Substitutions in a nanobody directed at a Clostridium YmaF family protein

A tyrosine, with its broad ring and polar hydroxyl, stands out from a largely aliphatic patch on the strands of the target, a YmaF family protein from Clostridium. The binder is a 121-residue nanobody modelled against this patch. All structures and binding effects described here are computed predictions, not measurements.

Target sequence: MKQSQTNKRQTHNHEFQSSVDYVKDGEGMEHSHRIAGVTGPSIKDGQSHVHKVNIFIDTSSDHYHEISGTTVPALYINGRKHVHLLMGTTTYDDGHEHNYYLTTLVEDPTTMQKDNKY

Starting binder sequence: EVQLLESGGGLVQPGGSLRLSCAASGFTFDPLYMSWVRQAPGKGPEWVSGINIDGDSIYYADSVKGRFTISRDNSKNTLYLQMNSLRAEDTAVYYCARLDEEEDGSLIIYRGQGTLVTVSS

Numbering is sequential along each chain and follows no antibody scheme. The tyrosine is target Y101, and binder I109 in CDR3 rests against it. Also in CDR3, L107 contacts target V83 and E101 hydrogen-bonds to target N78. In CDR1, L32 meets target I77 and Y33 covers target L75 and L85, while Y59 in CDR2 lies against target S48 and P73. Framework residues V37, P45 and W47 gather around target M87. Each trial is compared with the parent sequence, meaning the best design up to that point.

Trial 1. L107→Y in CDR3 leaves predicted affinity about the same. The leucine contacts target V83, whereas the tyrosine reaches target I77 and V106, and binder V37 gains a contact with target Y101. One hydrophobic contact appears to be traded for others of similar worth, and the substitution is not kept.

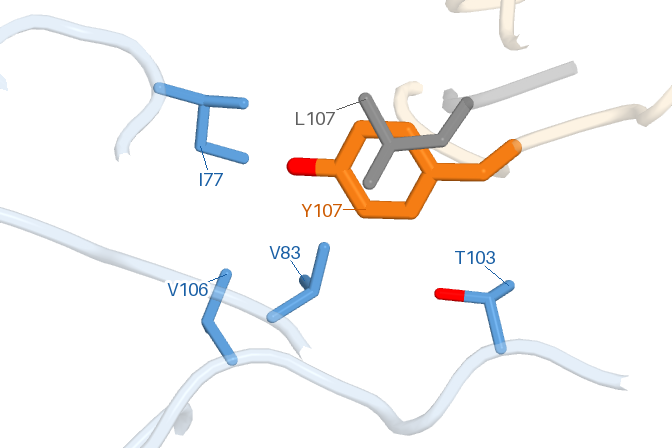
L107→Y beside target I77, V83, T103 and V106, with the old side chain gray, the new one orange and target residues blue. The close-ups each come from a single predicted structure, whose polar contacts are dashed; a bond that most other predictions lack is treated as absent in the text.

Trial 2. With I109→L in CDR3, predicted affinity increases. The isoleucine packs only against target Y101, while the leucine also meets target L85 and L102. Elsewhere, binder V37 and L99 gain contacts with target Y101 and T103 respectively, and binder Q39 forms a hydrogen bond to target N99. Because the two side chains are isomers, shape is the likely cause: leucine branches farther from the backbone and may settle more easily between the target side chains. This variant becomes the parent sequence.

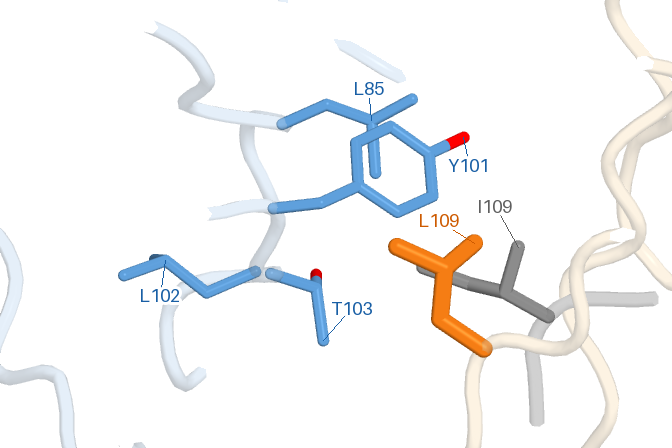
I109→L with target L85, Y101, L102 and T103.

Trial 3. Y33→V/L109→H is predicted to be harmful. In CDR1, valine only grazes target L75, I77 and V83, where the tyrosine lies firmly on L75. Histidine gives up the leucine's packing and merely brushes target Y101 and T103. New hydrogen bonds from binder N52 and S57 to the backbone of target Y76 apparently do not compensate. Both substitutions loosen hydrophobic contact, so either could be responsible.

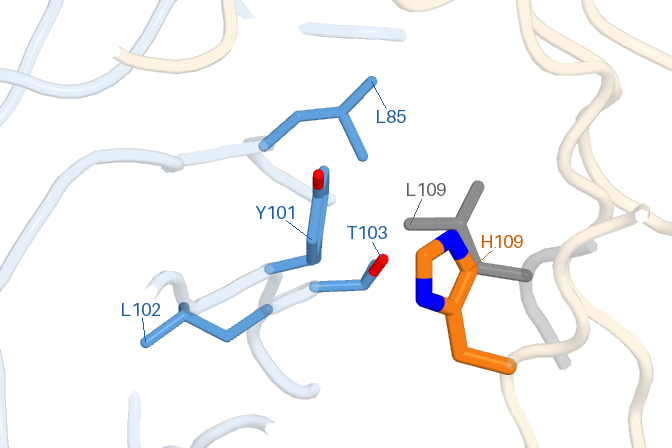
L109→H with target L85, Y101, L102 and T103.

Trial 4. For D54→N/L109→V, predicted affinity is lower. Binder position 54, in CDR2, has no stable contact in either form. Valine at 109 keeps target Y101 but loses L85 and L102, and the contacts of binder Q39 with target N99 and of binder L99 with target T103 also disappear. Valine, one carbon smaller than leucine, probably lacks the reach.

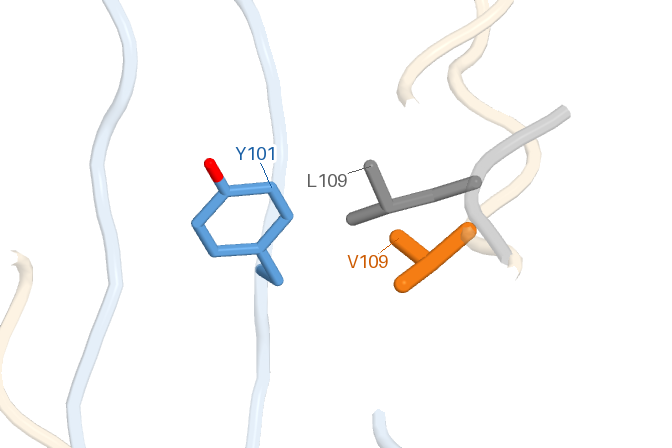
L109→V beside target Y101, with the old binder laid onto the new pose.

Trial 5. With I53→D/D56→G/L109→V, the modelled interface deteriorates. Neither CDR2 position engages the target steadily, before or after. Valine touches target Y101 and T103 but again misses L85 and L102, while binder Y59 gains a hydrogen bond to the backbone of target A74. The shorter side chain at 109 is a plausible cause, although indirect effects on CDR2 cannot be excluded.

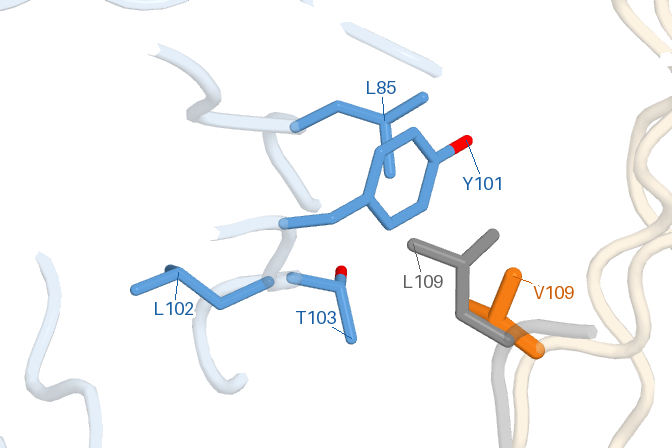
L109→V with target L85, Y101, L102 and T103.

Trial 6. L107→H alone decreases predicted affinity. The leucine's packing against target V83 gives way to glancing contacts with target I77, V83, T103 and T104. A polar imidazole seems poorly suited to this largely nonpolar spot, where the larger tyrosine ring of trial 1 does find packing.

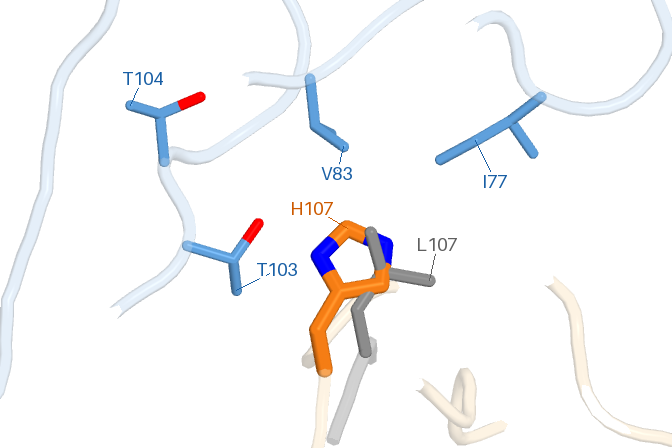
L107→H with target I77, V83, T103 and T104.

Trial 7. D54→N/I58→T/L109→V gives lower predicted affinity. The two CDR2 positions make no lasting contact in either form. Valine retains only target Y101, and binder Q39 loses its hydrogen bond to target N99. Valine at 109 is not tested alone here, but it is the one substitution shared by trials 4, 5 and 7, which suggests that it contributes to each decline.

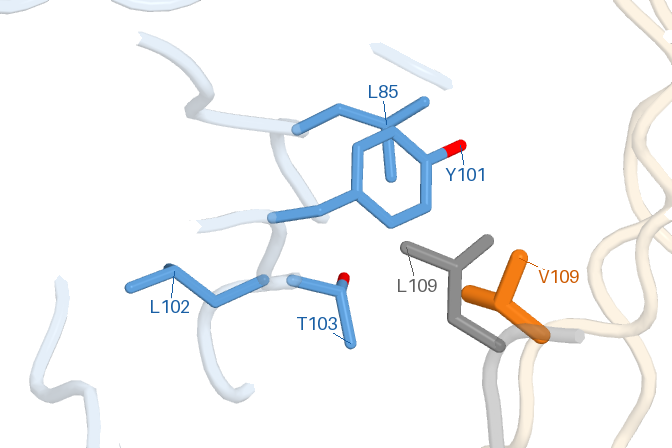
L109→V among target L85, Y101, L102 and T103.

Trial 8. S35→R in CDR1 is predicted to be very harmful. The serine lies just within reach of target L85 and Y101. With arginine, the binder cannot be placed reliably on the target, so no new contacts can be described. A long, charged side chain would presumably be hard to bury against this hydrophobic surface.

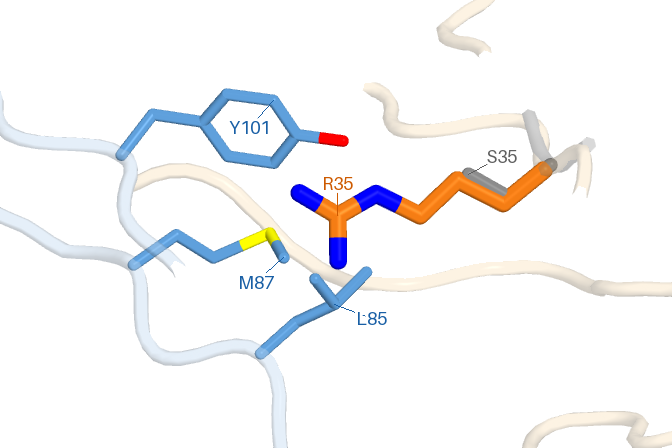
S35→R with target L85, M87 and Y101, the variant laid onto the pose of the parent sequence.

Trial 9. With S35→F/I53→E, the modelled interface improves. Where serine only skims target L85 and Y101, phenylalanine packs against target L75 and L85, and binder Y33 gains a hydrogen bond to the backbone of target Y76. Position 53 has no stable contact as either residue. The ring probably fills space that serine leaves empty, although this trial does not separate the two substitutions. Both pass into the parent sequence.

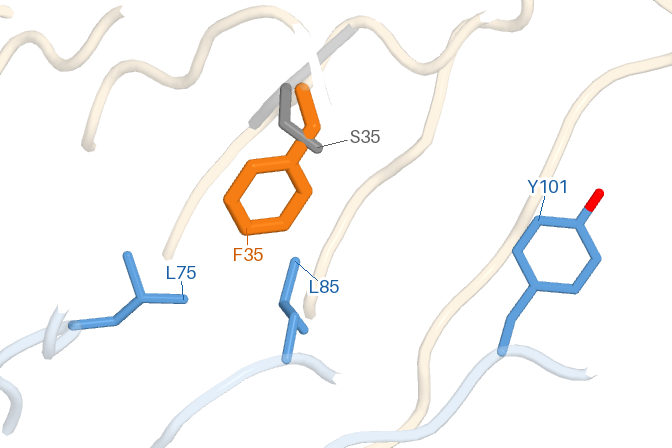
S35→F with target L75, L85 and Y101.

Trial 10. I58→T in CDR2 is predicted to be harmless, but brings no gain. Neither residue holds a contact with the target, and the loss of packing between binder Y59 and target L75 has little apparent cost. The parent sequence keeps I58.

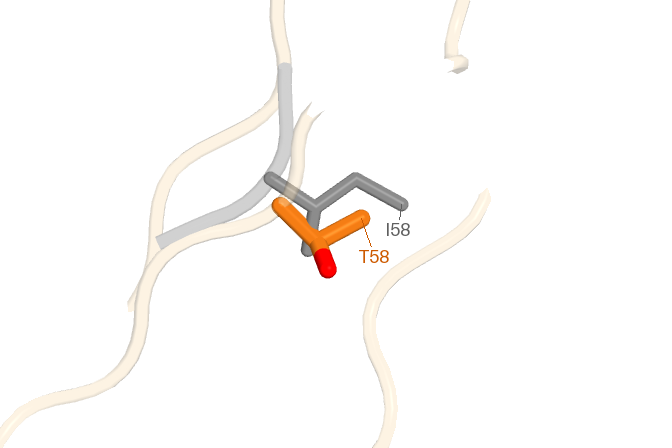
I58→T, with no target residue near enough to be drawn.

Trial 11. For F35→S/D54→S/L107→Y, predicted affinity decreases. Serine at 35 loses target L75 and scarcely reaches L85, and position 54 still has no steady partner. L107 makes only light contacts in this parent sequence, whereas tyrosine packs against target I77, V83 and V106. However, binder L109 loses target Y101 and L102, and a salt bridge between framework R111 and target D21 breaks. These losses seem to outweigh any benefit of the ring at 107.

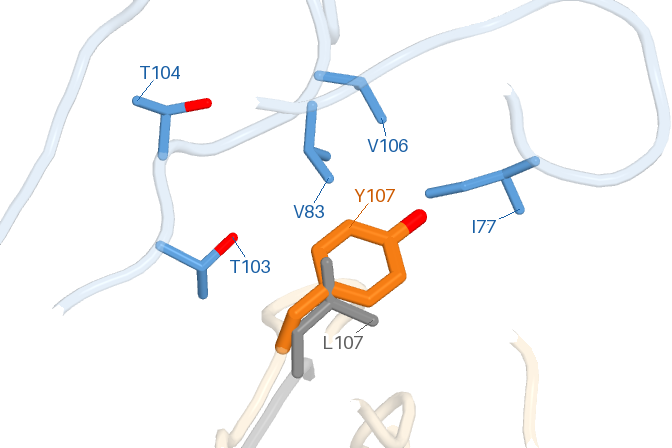
L107→Y with target I77, V83, T103, T104 and V106.

Trial 12. F35→S/D104→E also lowers predicted affinity. Binder position 104, in CDR3, keeps its charge and has no stable contact either way. Serine again replaces firm packing on target L75 and L85 with a faint touch on L85, and binder Y33 loses its hydrogen bond to target Y76. Removal of the ring is the likelier cause.

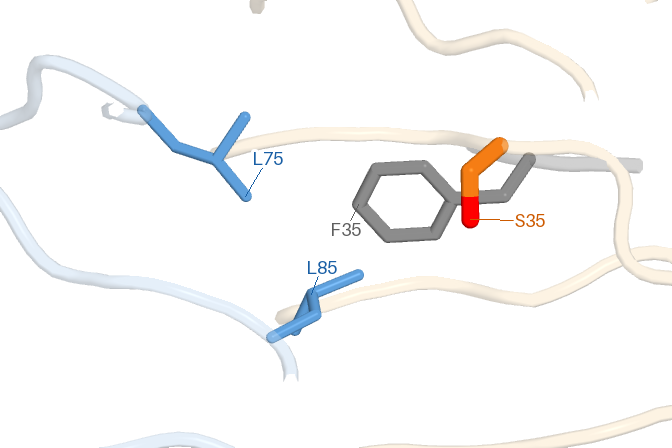
F35→S with target L75 and L85.

Trial 13. With F35→Y, predicted affinity decreases sharply. Tyrosine keeps target L85 but loses L75. Three polar links also disappear: binder Y33 to target Y76, binder Q39 to target N99, and binder R111 to target D21. The only chemical difference is a hydroxyl, which may find neither room nor a hydrogen-bond partner among the leucines and so disturb the wider interface.

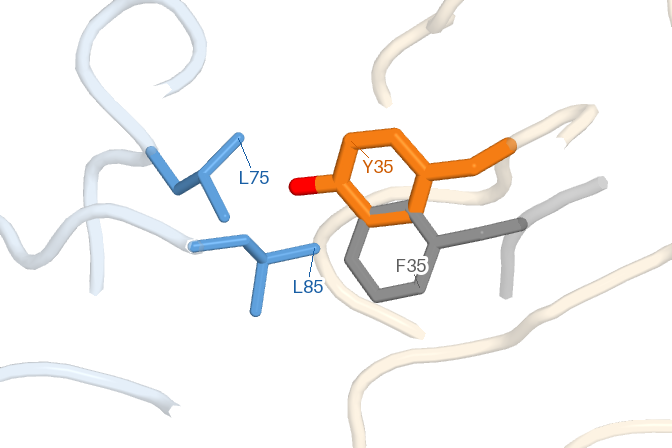
F35→Y with target L75 and L85.

Trial 14. With L99→N/L109→F, both in CDR3, the modelled interface deteriorates severely. Asparagine exchanges packing on target T103 for a hydrogen bond to it, and phenylalanine contacts target Y101 without L85 or L102. The binder shifts, its Y59 now lying on target V72 and P73, and the same three polar links are lost as in trial 13. The ring may be too bulky for position 109, but its effect cannot be separated from that of the asparagine.

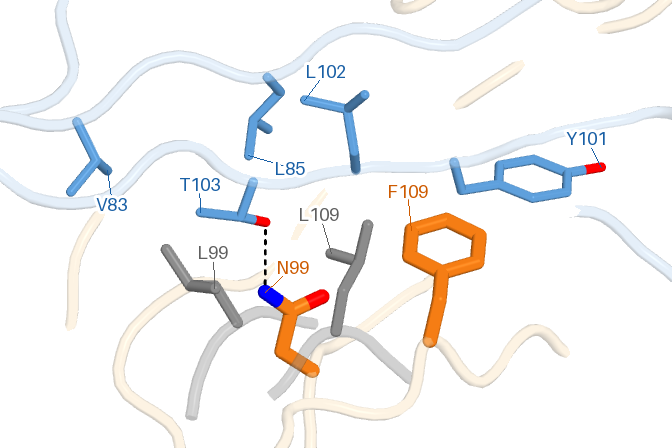
L99→N/L109→F with target V83, L85, Y101, L102 and T103.

Trial 15. Y33→F/D54→S/L107→F is predicted to be helpful. Phenylalanine at 107 replaces the leucine's light contacts with packing against target I77, V83, L105 and V106. Binder F33 stays on target L75 but gives up the tyrosine's packing and hydrogen bond with target Y76, whose backbone now bonds to binder Y59. Position 54 remains without a steady contact, and binder L109 loses target L85. Fuller hydrophobic packing at 107 is a plausible explanation, though no substitution is isolated. All three are carried forward.

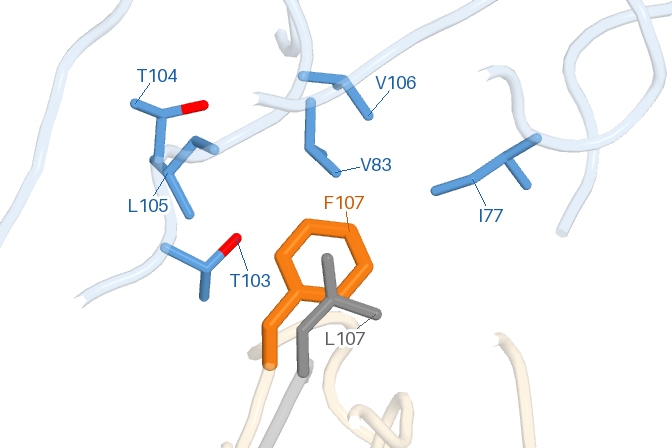
L107→F with target I77, V83, T103, T104, L105 and V106.

Trial 16. For F33→Y/S57→T/L109→I, predicted affinity is lower. Tyrosine regains the hydrogen bond to the backbone of target Y76, while binder Y59 switches to that of target A74. Position 57 in CDR2 has no stable contact in either form. Isoleucine meets target L85 instead of Y101 and L102, binder F107 loses target L105, and the salt bridge to target D21 breaks. The result is consistent with the preference for leucine at 109 seen in trial 2.

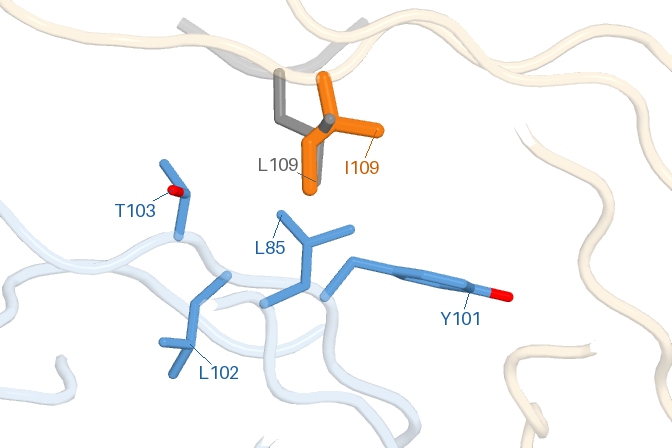
L109→I with target L85, Y101, L102 and T103.

Trial 17. F35→S on its own is predicted to be strongly harmful. Packing against target L75 and L85 shrinks to a marginal contact with L85. Since nothing else is substituted, this trial isolates the contribution of F35 and supports the interpretation of trials 9, 11 and 12.

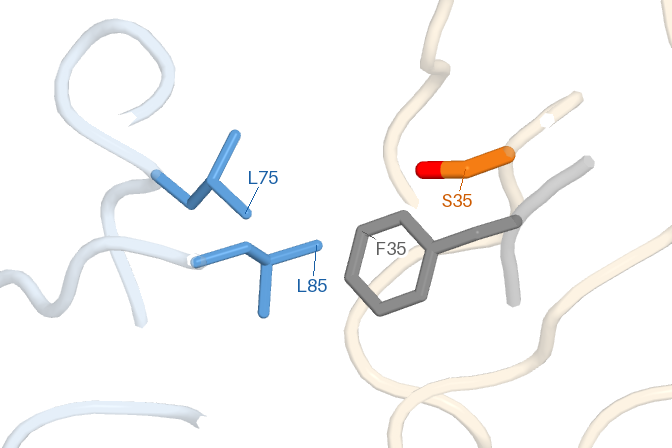
F35→S beside target L75 and L85.

Trial 18. With F33→D/F107→P/L109→R, predicted affinity is far lower. Aspartate bonds to the backbone of target Y76 but leaves L75, and proline only brushes target I77, T103 and T104. Arginine keeps target Y101 and bonds to T103 but loses L102. The binder shifts, and its Q39, P45 and Y59 lose target N99, G88 and L75 respectively. The new hydrogen bonds apparently cannot replace so much nonpolar contact.

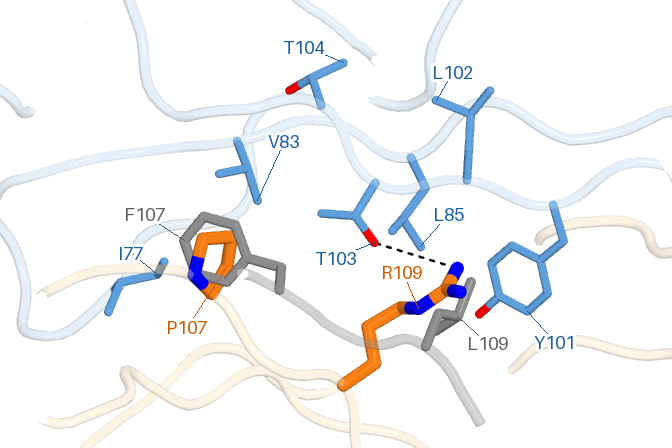
F107→P/L109→R with target I77, V83, L85, Y101, L102, T103 and T104.

The best design overall comes from trial 15 and differs from the start by Y33→F/S35→F/I53→E/D54→S/L107→F/I109→L. Its predicted affinity is far higher than that of the starting binder, and its interface is modelled with confidence.

Final binder sequence: EVQLLESGGGLVQPGGSLRLSCAASGFTFDPLFMFWVRQAPGKGPEWVSGINESGDSIYYADSVKGRFTISRDNSKNTLYLQMNSLRAEDTAVYYCARLDEEEDGSFILYRGQGTLVTVSS

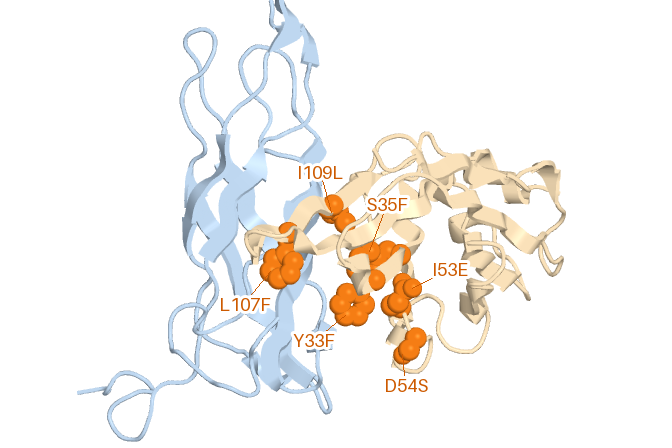
The final complex, with the target pale blue, the binder pale orange and the side chains that differ from the start as orange spheres.

The predictions favor a binder that covers this target's hydrophobic strands with closely fitting nonpolar side chains. The clearest preferences are phenylalanine at binder position 35, against target L75 and L85, and leucine at 109, against target Y101 and L102. Phenylalanine also appears to suit position 107, over target I77, V83, L105 and V106, and position 33, on target L75, although those two are introduced together. Binder L32 and L99 extend the packing to target I77 and T103, and framework V37, P45 and W47 cover target M87. Polar links complete the interface: binder Q39 to target N99, binder Y59 to the backbone of target Y76, and binder R111 to target D21. Binder positions 53, 54, 56, 58 and 104 make no steady contact and show no clear preference.

The predictions disfavor serine, arginine and even tyrosine at 35, histidine at 107, and isoleucine at 109. Every combination that places valine, histidine, phenylalanine or arginine at 109 also has lower predicted affinity, and the two variants that trade packing for new side-chain hydrogen bonds to target T103 fare especially poorly.